What a Se/S carrier-like domain asks of a small binder

A lone cysteine, the only one in the whole target, sits in a loop beside an alanine, at the edge of a surface with arginines on one side and prolines on the other. The target is a putative Se/S carrier protein-like domain-containing protein from Desulfosporosinus, and the binder is a 94-residue minibinder. Nothing here has been tested at the bench: the structures and every effect on binding come from a model.

Target sequence: MESSELYFAIFFTTSGAIRFNRFLRNNNIVAEVKPVPRNISTSCAVGVEFYYKGDLSMLLIQDIKQLYNIKSNQYILKYAKSH
Starting binder sequence: PGIFEFPPGEEGEEFKFTPDELADVSFKFPDGSILELSKEFKDKIKKDKDLKINVIWYIEDDPDDPDIKYNILLIVIYDKNGNPTMYEYKKKIQ

Structure prediction before any mutation:
């Protein structure tokens, strides 16, 4: 069974979230700016929720602070950049 | 009542408001257009002084026509328990 996975990206700045959302939409990836859930500690008010199928390495060239995979309403950390 | 003017170079910047401050402002975008929040929304916000409010402005292209652009205003409100609600407003740029 093949399907896109659901991700939530966290950024160092809200401007970073906005730029990433724009990047995804320009690449025809379904994306939405959403508030960061209360169970994720961060200083930014918003992050980016998106559906993605493929190699995450293309996304990691963006300045992502944390990347979560969302499964069964749970956030599973897949990537975190220190600093 | 006042006007909060978004700086042209601060796309995506977070601006913090108290409930009373949010209820008392109109937002002016760099293109000169103004967004007024409804009286009903302002009255609701003023009832809960524990709300934590973040306001964000950015520009978004129309998905079908990149020559068409919108001012996007996001209002992210956290209740006393930290639960967020987000309101989104779009205003076409002339």
């Amino acid at each position: 069974m093949e399907s896109s996975e659901l991700y939530f990206a966290i950024f160092f700045t809200t401007s970073g979230a906005i730029r990433f959302n724009r990047f995804l939409r320009n690449n025809n990836i379904v994306a939405e700016v959403k508030p960061v859930p209360r169970n994720i500690s961060t200083s930014c008010a918003v992050g980016v929720e998106f559906y993605y199928k493929g190699d995450l390495s293309m996304l990691l060239i963006q300045d992502i602070k944390q990347l979560y995979n969302i499964k069964s309403n749970q956030y599973i950390l897949k990537y975190a950049k220190s600093h | 009542p006042g006007i909060f003017e978004f700086p042209p170079g601060e796309e995506g910047e977070e601006f913090k408001f108290t409930p009373d401050e949010l209820a008392d402002v109109s937002f002016k975008f760099p293109d000169g257009s103004i967004l007024e929040l409804s009286k009903e929304f302002k009255d609701k916000i003023k009832k809960d002084k524990d709300l934590k409010i973040n306001v964000i402005w950015y520009i978004e292209d129309d998905p079908d026509d990149p020559d068409i652009k919108y001012n996007i205003l996001l209002i992210v409100i956290y209740d006393k328990n930290g639960n967020p609600t987000m309101y989104e407003y779009k205003k076409k740029i002339q």

The cysteine is Cys44 and its neighbor is Ala45. Around them lie a helix carrying Thr14, Ser15, Ile18, Arg22 and Arg25, and a stretch from Val33 to Arg38 that includes Pro35 and Pro37. The starting binder meets the helix with an acidic loop and strand 5, and the rest mainly with strands 6 and 7.

What happens when three strand residues change together, Tyr58→Leu, Ile59→Leu and Tyr78→Glu? In the binder, Tyr58 packs against target Ile18, the backbone of Ile59 hydrogen-bonds to Arg22, and the side chain of Tyr78 hydrogen-bonds to the backbone of Ala45. The variant is predicted to destabilize the complex severely, so the parent sequence stays the starting one. The model no longer places these residues with confidence. Losing two aromatic side chains may contribute, but the three mutations cannot be separated.

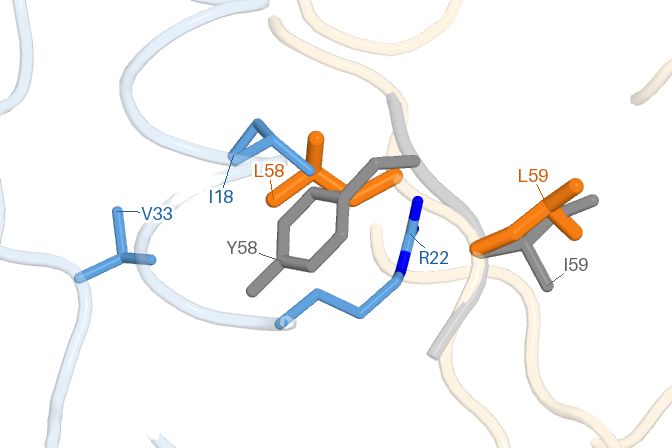
Binder mutations Tyr58→Leu and Ile59→Leu near target Ile18, Arg22 and Val33, with old side chains gray, new ones orange and target residues blue. In every panel, a dashed line is a polar contact in that particular model; the description keeps to bonds found in a majority of the models.

Could a large aromatic ring serve at the edge of strand 7, through Met86→Trp? Met86 lies across target Lys34 and Pro35. The mutation is predicted to weaken binding drastically, and the parent sequence is kept. Trp86 has no reliably modelled position at the interface. Its bulk and rigidity, compared with a flexible methionine, are a likely reason.

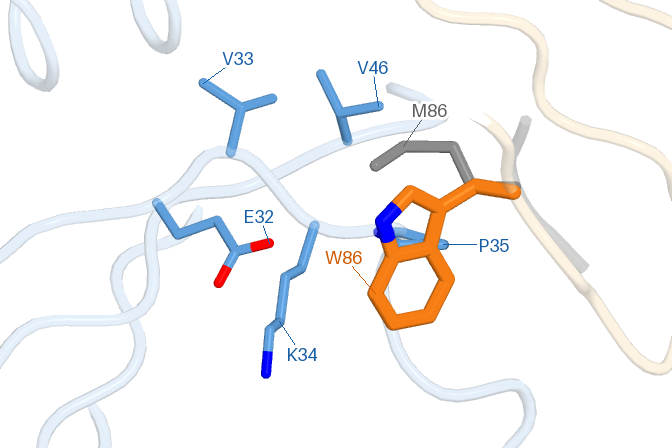
Met86→Trp on the binder, with target Glu32, Val33, Lys34, Pro35 and Val46.

How does the binder respond to Gly12→Trp, Glu60→Gln and Val76→Ile at once? Gly12, in the acidic loop, only grazes Thr14, Ser15 and Ile18. Glu60 forms a salt bridge with Arg25, and Val76 packs on Ala45. Together the mutations are predicted to weaken binding, and the parent sequence does not change. The binder settles differently: Trp12 lies on Arg38 and Ala45, Ile76 moves to Val33, and Gln60 holds nothing steadily. Glutamine's lack of charge would explain the lost salt bridge, though not necessarily the whole result.

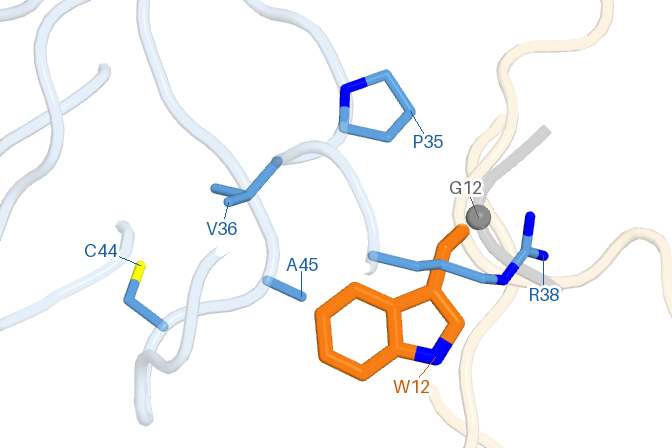
Gly12→Trp on the binder, with target Pro35, Val36, Arg38, Cys44 and Ala45.

Is a smaller change at the strand 7 position, Met86→Leu, any different? The parent's Met86 still covers Lys34 and Pro35. This variant is predicted to destabilize the complex, though less than the tryptophan did, and it is not carried forward. Leu86 keeps Pro35 but loses Lys34, and Ile56 no longer packs on Val46. Leucine's shorter side chain probably reaches less of the surface.

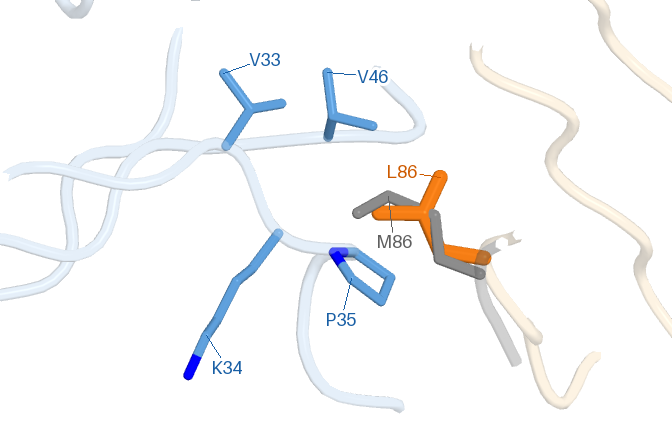
Met86→Leu on the binder, with target Val33, Lys34, Pro35 and Val46.

What about a loop residue that touches nothing on the target, changed by Gly9→Pro? Gly9 sits just ahead of the acidic loop. The mutation is predicted to strengthen binding, and it joins the parent sequence. Pro9 makes no target contact either. Nearby, the backbone of Gly12 gains a hydrogen bond to Thr14, while the side chain of Glu14 gives up its hydrogen bonds to Thr14 and the backbone of Ala45. Proline may stiffen the loop, but the contacts alone don't settle it.

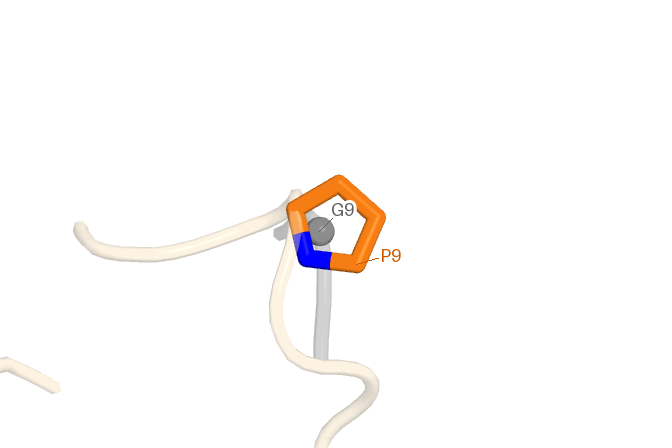
Gly9→Pro in a binder loop, with no target residue close enough to be drawn.

Can the center of the interface take more hydrophobic bulk, with Glu14→Phe, Ile56→Tyr and Met86→Leu combined? Glu14 packs on Thr14 and hydrogen-bonds to it through its backbone, Ile56 packs on Thr14 and Val46, and Met86 covers Lys34 and Pro35. The variant is predicted to destabilize the complex severely, leaving the parent sequence with Pro9 as its only mutation. None of the three new residues is placed with confidence. The added aromatic bulk may be hard to fit, but no single mutation can be blamed.

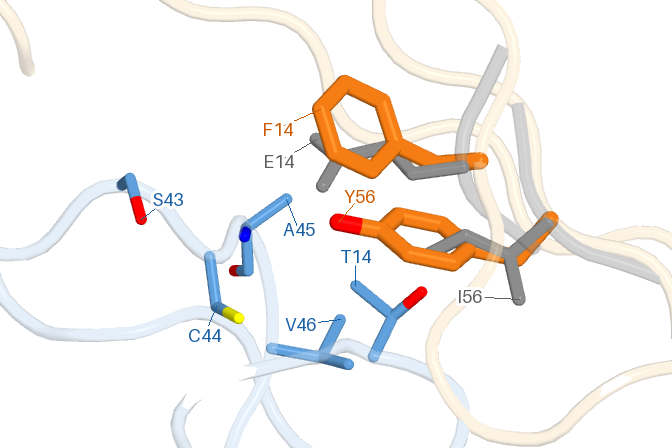
Ile56→Tyr and Glu14→Phe on the binder, with target Thr14, Ser43, Cys44, Ala45 and Val46.

Does a charge near the start of the binder matter, as in Pro7→Asp? Pro7 is in a loop and has no steady contact with the target. The mutation is predicted to weaken binding, and it is set aside. Asp7 also touches nothing. The backbone hydrogen bond to Ser15 passes from Glu11 to Gly12, and Glu60 now packs on Arg25. That is close to an even trade, so the contacts don't explain the result.

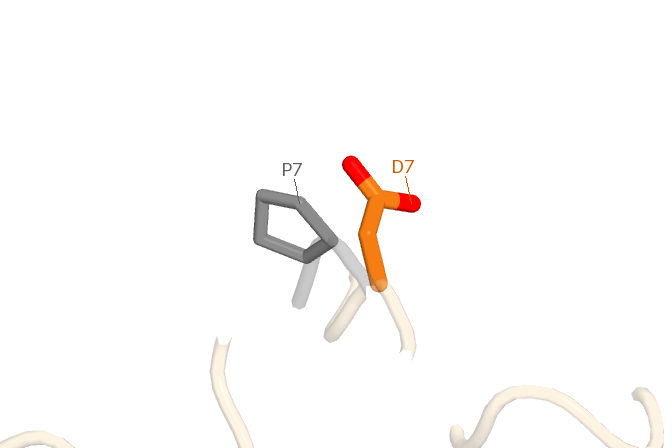
Pro7→Asp in a binder loop, with no target residue close enough to be drawn.

Is there room for one more carbon in the middle of strand 6, by Val76→Ile alone? Val76 packs on Ala45. Here the mutation is predicted to weaken binding severely, and valine stays in the parent sequence. The model finds no dependable placement for Ile76. Since the two side chains are so alike in character, the likeliest problem is size.

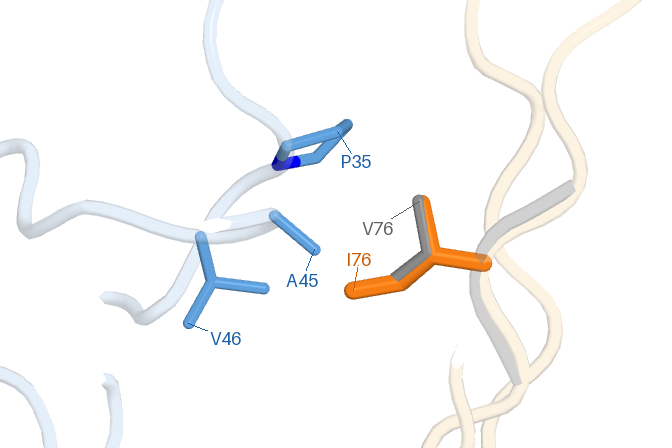
Val76→Ile on the binder, with target Pro35, Ala45 and Val46.

If hydrophobic character is what counts on strand 5, would Ile56→Met do as well? Ile56 packs on Thr14 and Val46. The variant is predicted to destabilize the complex severely, and the parent sequence keeps its isoleucine. Met56 is not placed reliably. Both residues are hydrophobic, so the difference probably lies in shape: methionine is longer and more flexible.

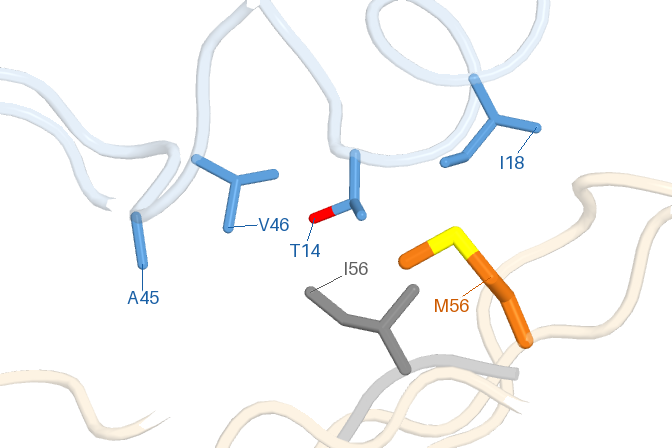
Ile56→Met on the binder, with target Thr14, Ile18, Ala45 and Val46.

What if the charge in the acidic loop is reversed, with Glu11→Arg? The side chain of Glu11 forms a salt bridge with Arg22, and its backbone hydrogen-bonds to Ser15. Reversing the charge is predicted to weaken binding drastically, so the mutation is dropped. The binder takes up a different pose, in which Arg11 merely brushes Arg38. The simplest reading is that a positive side chain cannot pair with Arg22 and would be repelled by it.

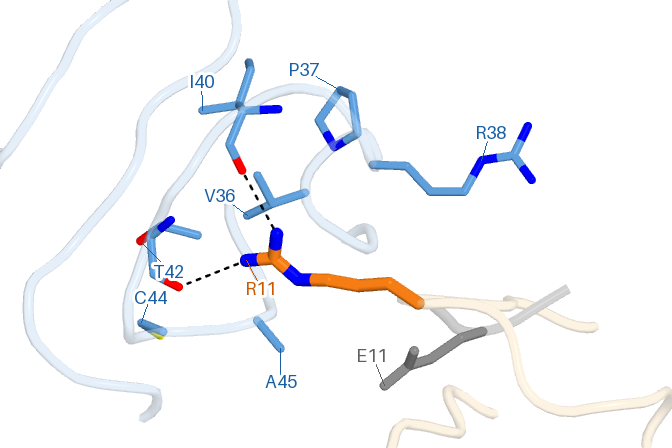
Glu11→Arg on the binder, with target Val36, Pro37, Arg38, Ile40, Thr42, Cys44 and Ala45.

How do three polar replacements, Pro7→Asp, Phe15→Tyr and Asn54→Ser, behave as a set? Only Asn54, on strand 5, touches the target, packing on Ala45. The variant is predicted to strengthen binding, and all three mutations enter the parent sequence. Ser54 has only a marginal contact with Ala45, and the backbone hydrogen bond to Ser15 again passes from Glu11 to Gly12. Pro7→Asp alone was predicted to be harmful in this same parent, so the gain depends on the other mutations or on the combination. The contacts don't say which.

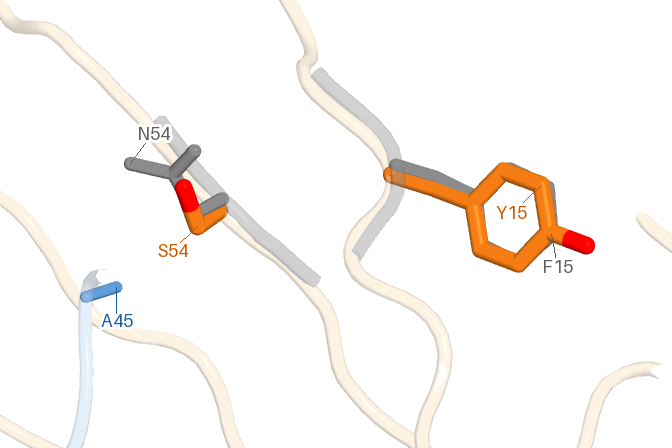
Asn54→Ser and Phe15→Tyr on the binder, with target Ala45.

And what does Lys52→Gly do, on strand 5 but away from the target? Lys52 has no steady target contact. The mutation is predicted to stabilize the complex, and Gly52 is carried forward. The glycine touches nothing on the target either, and no interface contact changes, so the reason remains open.

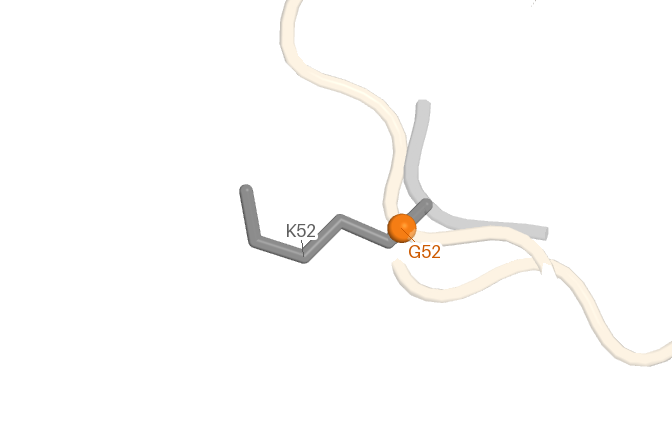
Lys52→Gly on binder strand 5, with no target residue close enough to be drawn.

Would swapping a positive charge for a negative one on a binder helix, Lys44→Glu, be felt at the interface? Lys44 does not touch the target. Predicted binding is essentially unchanged, and the parent sequence keeps its lysine. Glu44 makes no contact either, which fits a position too remote to matter much.

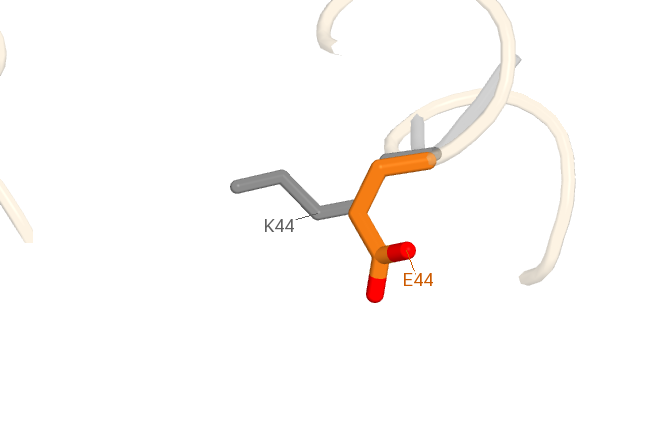
Lys44→Glu on a binder helix, with no target residue close enough to be drawn.

Can strand 7 accept a proline, through Gly82→Pro? Gly82 and target Arg38 are joined by a backbone-to-backbone hydrogen bond. The mutation is predicted to weaken binding, and glycine is retained. That hydrogen bond survives, and Ile56 and Pro84 gain packing on Val46 and Val36. Tyr78, however, loses its packing on Val36 and its hydrogen bonds to the Val36 backbone and to Arg38. Those losses are a plausible cause.

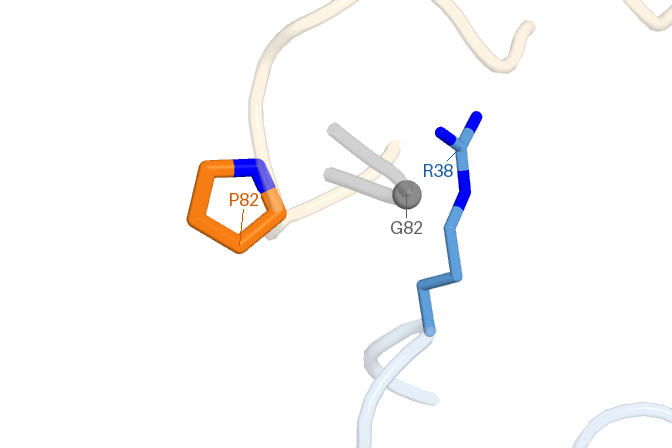
Gly82→Pro on the binder, with target Arg38.

Could a much larger side chain at the strand 6 position, Val76→Trp, cover more of the target? Val76 now packs on both Pro35 and Ala45. The variant is predicted to destabilize the complex severely, and it goes no further. Trp76 does spread over Thr14, Ala45 and Val46, and Glu60 and Asn83 gain packing on Arg25 and Arg38. But Glu14 loses its backbone hydrogen bond to Thr14, and Tyr78 loses its contacts with Val36. The ring probably takes more space than the site can spare.

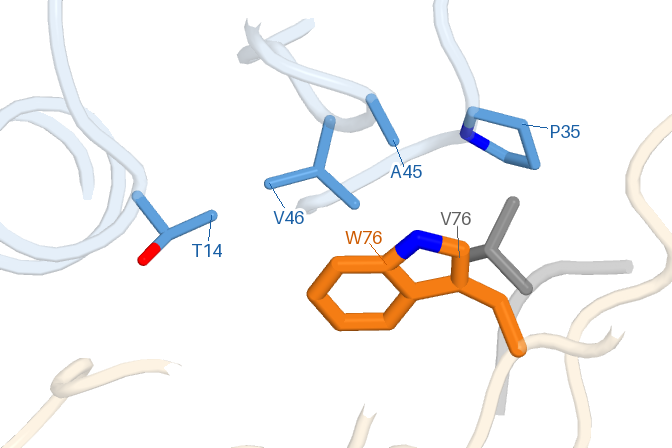
Val76→Trp on the binder, with target Thr14, Pro35, Ala45 and Val46.

Does the length of an acidic side chain matter on strand 5, as tested by Glu60→Asp? Glu60 forms a salt bridge with Arg25. Predicted binding holds level, and the parent sequence keeps glutamate. Asp60 preserves the salt bridge, though Leu74 stops packing on Val33. Keeping the negative charge is the likely reason so little changes.

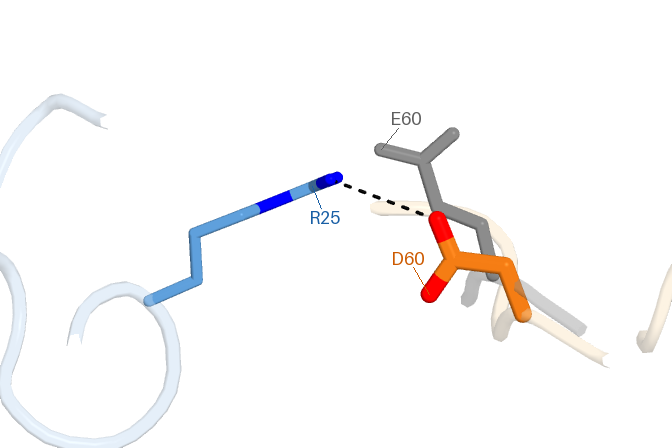
Glu60→Asp on the binder, with target Arg25.

What comes of Gly12→Thr, Phe27→Tyr and Tyr58→Phe together? The backbone of Gly12 hydrogen-bonds to Thr14 and Ser15, Phe27 touches nothing on the target, and Tyr58 packs on Ile18. The set is predicted to weaken binding, and none of it is adopted. Phe58 still packs on Ile18, but Thr12 packs on Thr14 and Ser15 where glycine hydrogen-bonded. Glu14 rearranges, Leu74 leaves Val33, and binder Lys16 comes close to Arg38. That like-charge approach may contribute, but the mutations' effects can't be told apart.

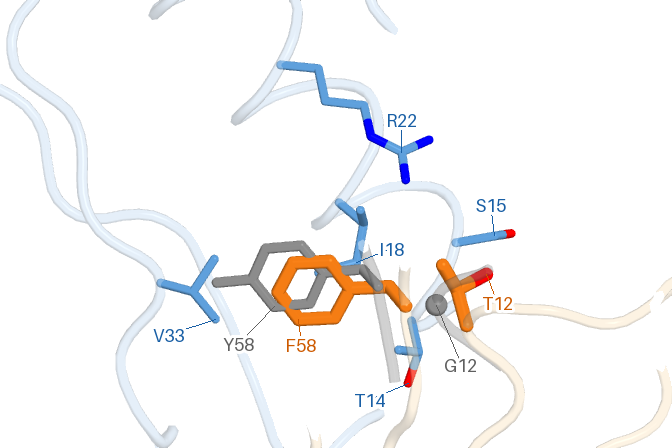
Gly12→Thr and Tyr58→Phe on the binder, with target Thr14, Ser15, Ile18, Arg22 and Val33.

Does a flat ring smaller than tryptophan, Val76→Phe, suit strand 6? Val76 rests on Pro35 and Ala45. The mutation is predicted to weaken binding severely, and valine remains. Phe76 packs on Pro35 and Val46 but not Ala45. Ile56, Glu60 and Asn81 gain contacts, while Gly12 loses its hydrogen bond to Ser15 and Tyr78 loses Val36. Excess size is again the likeliest explanation.

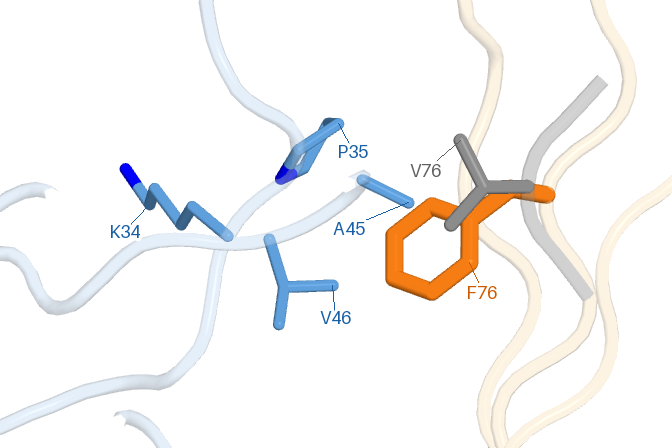
Val76→Phe on the binder, with target Lys34, Pro35, Ala45 and Val46.

The best design overall is therefore the parent sequence carrying Pro7→Asp, Gly9→Pro, Phe15→Tyr, Lys52→Gly and Asn54→Ser. It is predicted to bind far more strongly than the starting binder, and its interface is modelled with confidence.

Final binder sequence: PGIFEFDPPEEGEEYKFTPDELADVSFKFPDGSILELSKEFKDKIKKDKDLGISVIWYIEDDPDDPDIKYNILLIVIYDKNGNPTMYEYKKKIQ

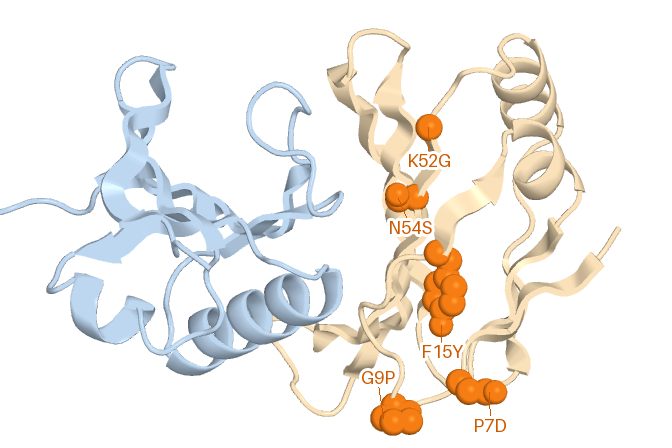
The whole final complex, with the target pale blue, the binder pale orange and the side chains that differ from the start shown as orange spheres.

What does this target want from a binder? Facing its helix, the predictions favor negative charge: glutamate at position 11 for Arg22, and glutamate or aspartate at 60 for Arg25. Arginine at 11 is the change to avoid. Against Ala45 and Pro35, they favor a compact valine at 76, since isoleucine, phenylalanine and tryptophan all fare much worse there. Isoleucine suits position 56 better than methionine, and flexible methionine suits 86 better than leucine or, especially, tryptophan.

Gly82 is best left alone, and so, more tentatively, is Gly12, whose replacements were tried only in groups. The same caution applies to Tyr58, Tyr78 and Glu14: their contacts argue for keeping them, but no mutation there was tested alone. Tyr78 reaches Val36, Arg38 and Ala45 in the final model, which makes it a poor place to gamble.

Finally, not every predicted gain comes from a new contact. Proline at 9 and glycine at 52 are both favored without touching the target, so positions behind the interface deserve attention too.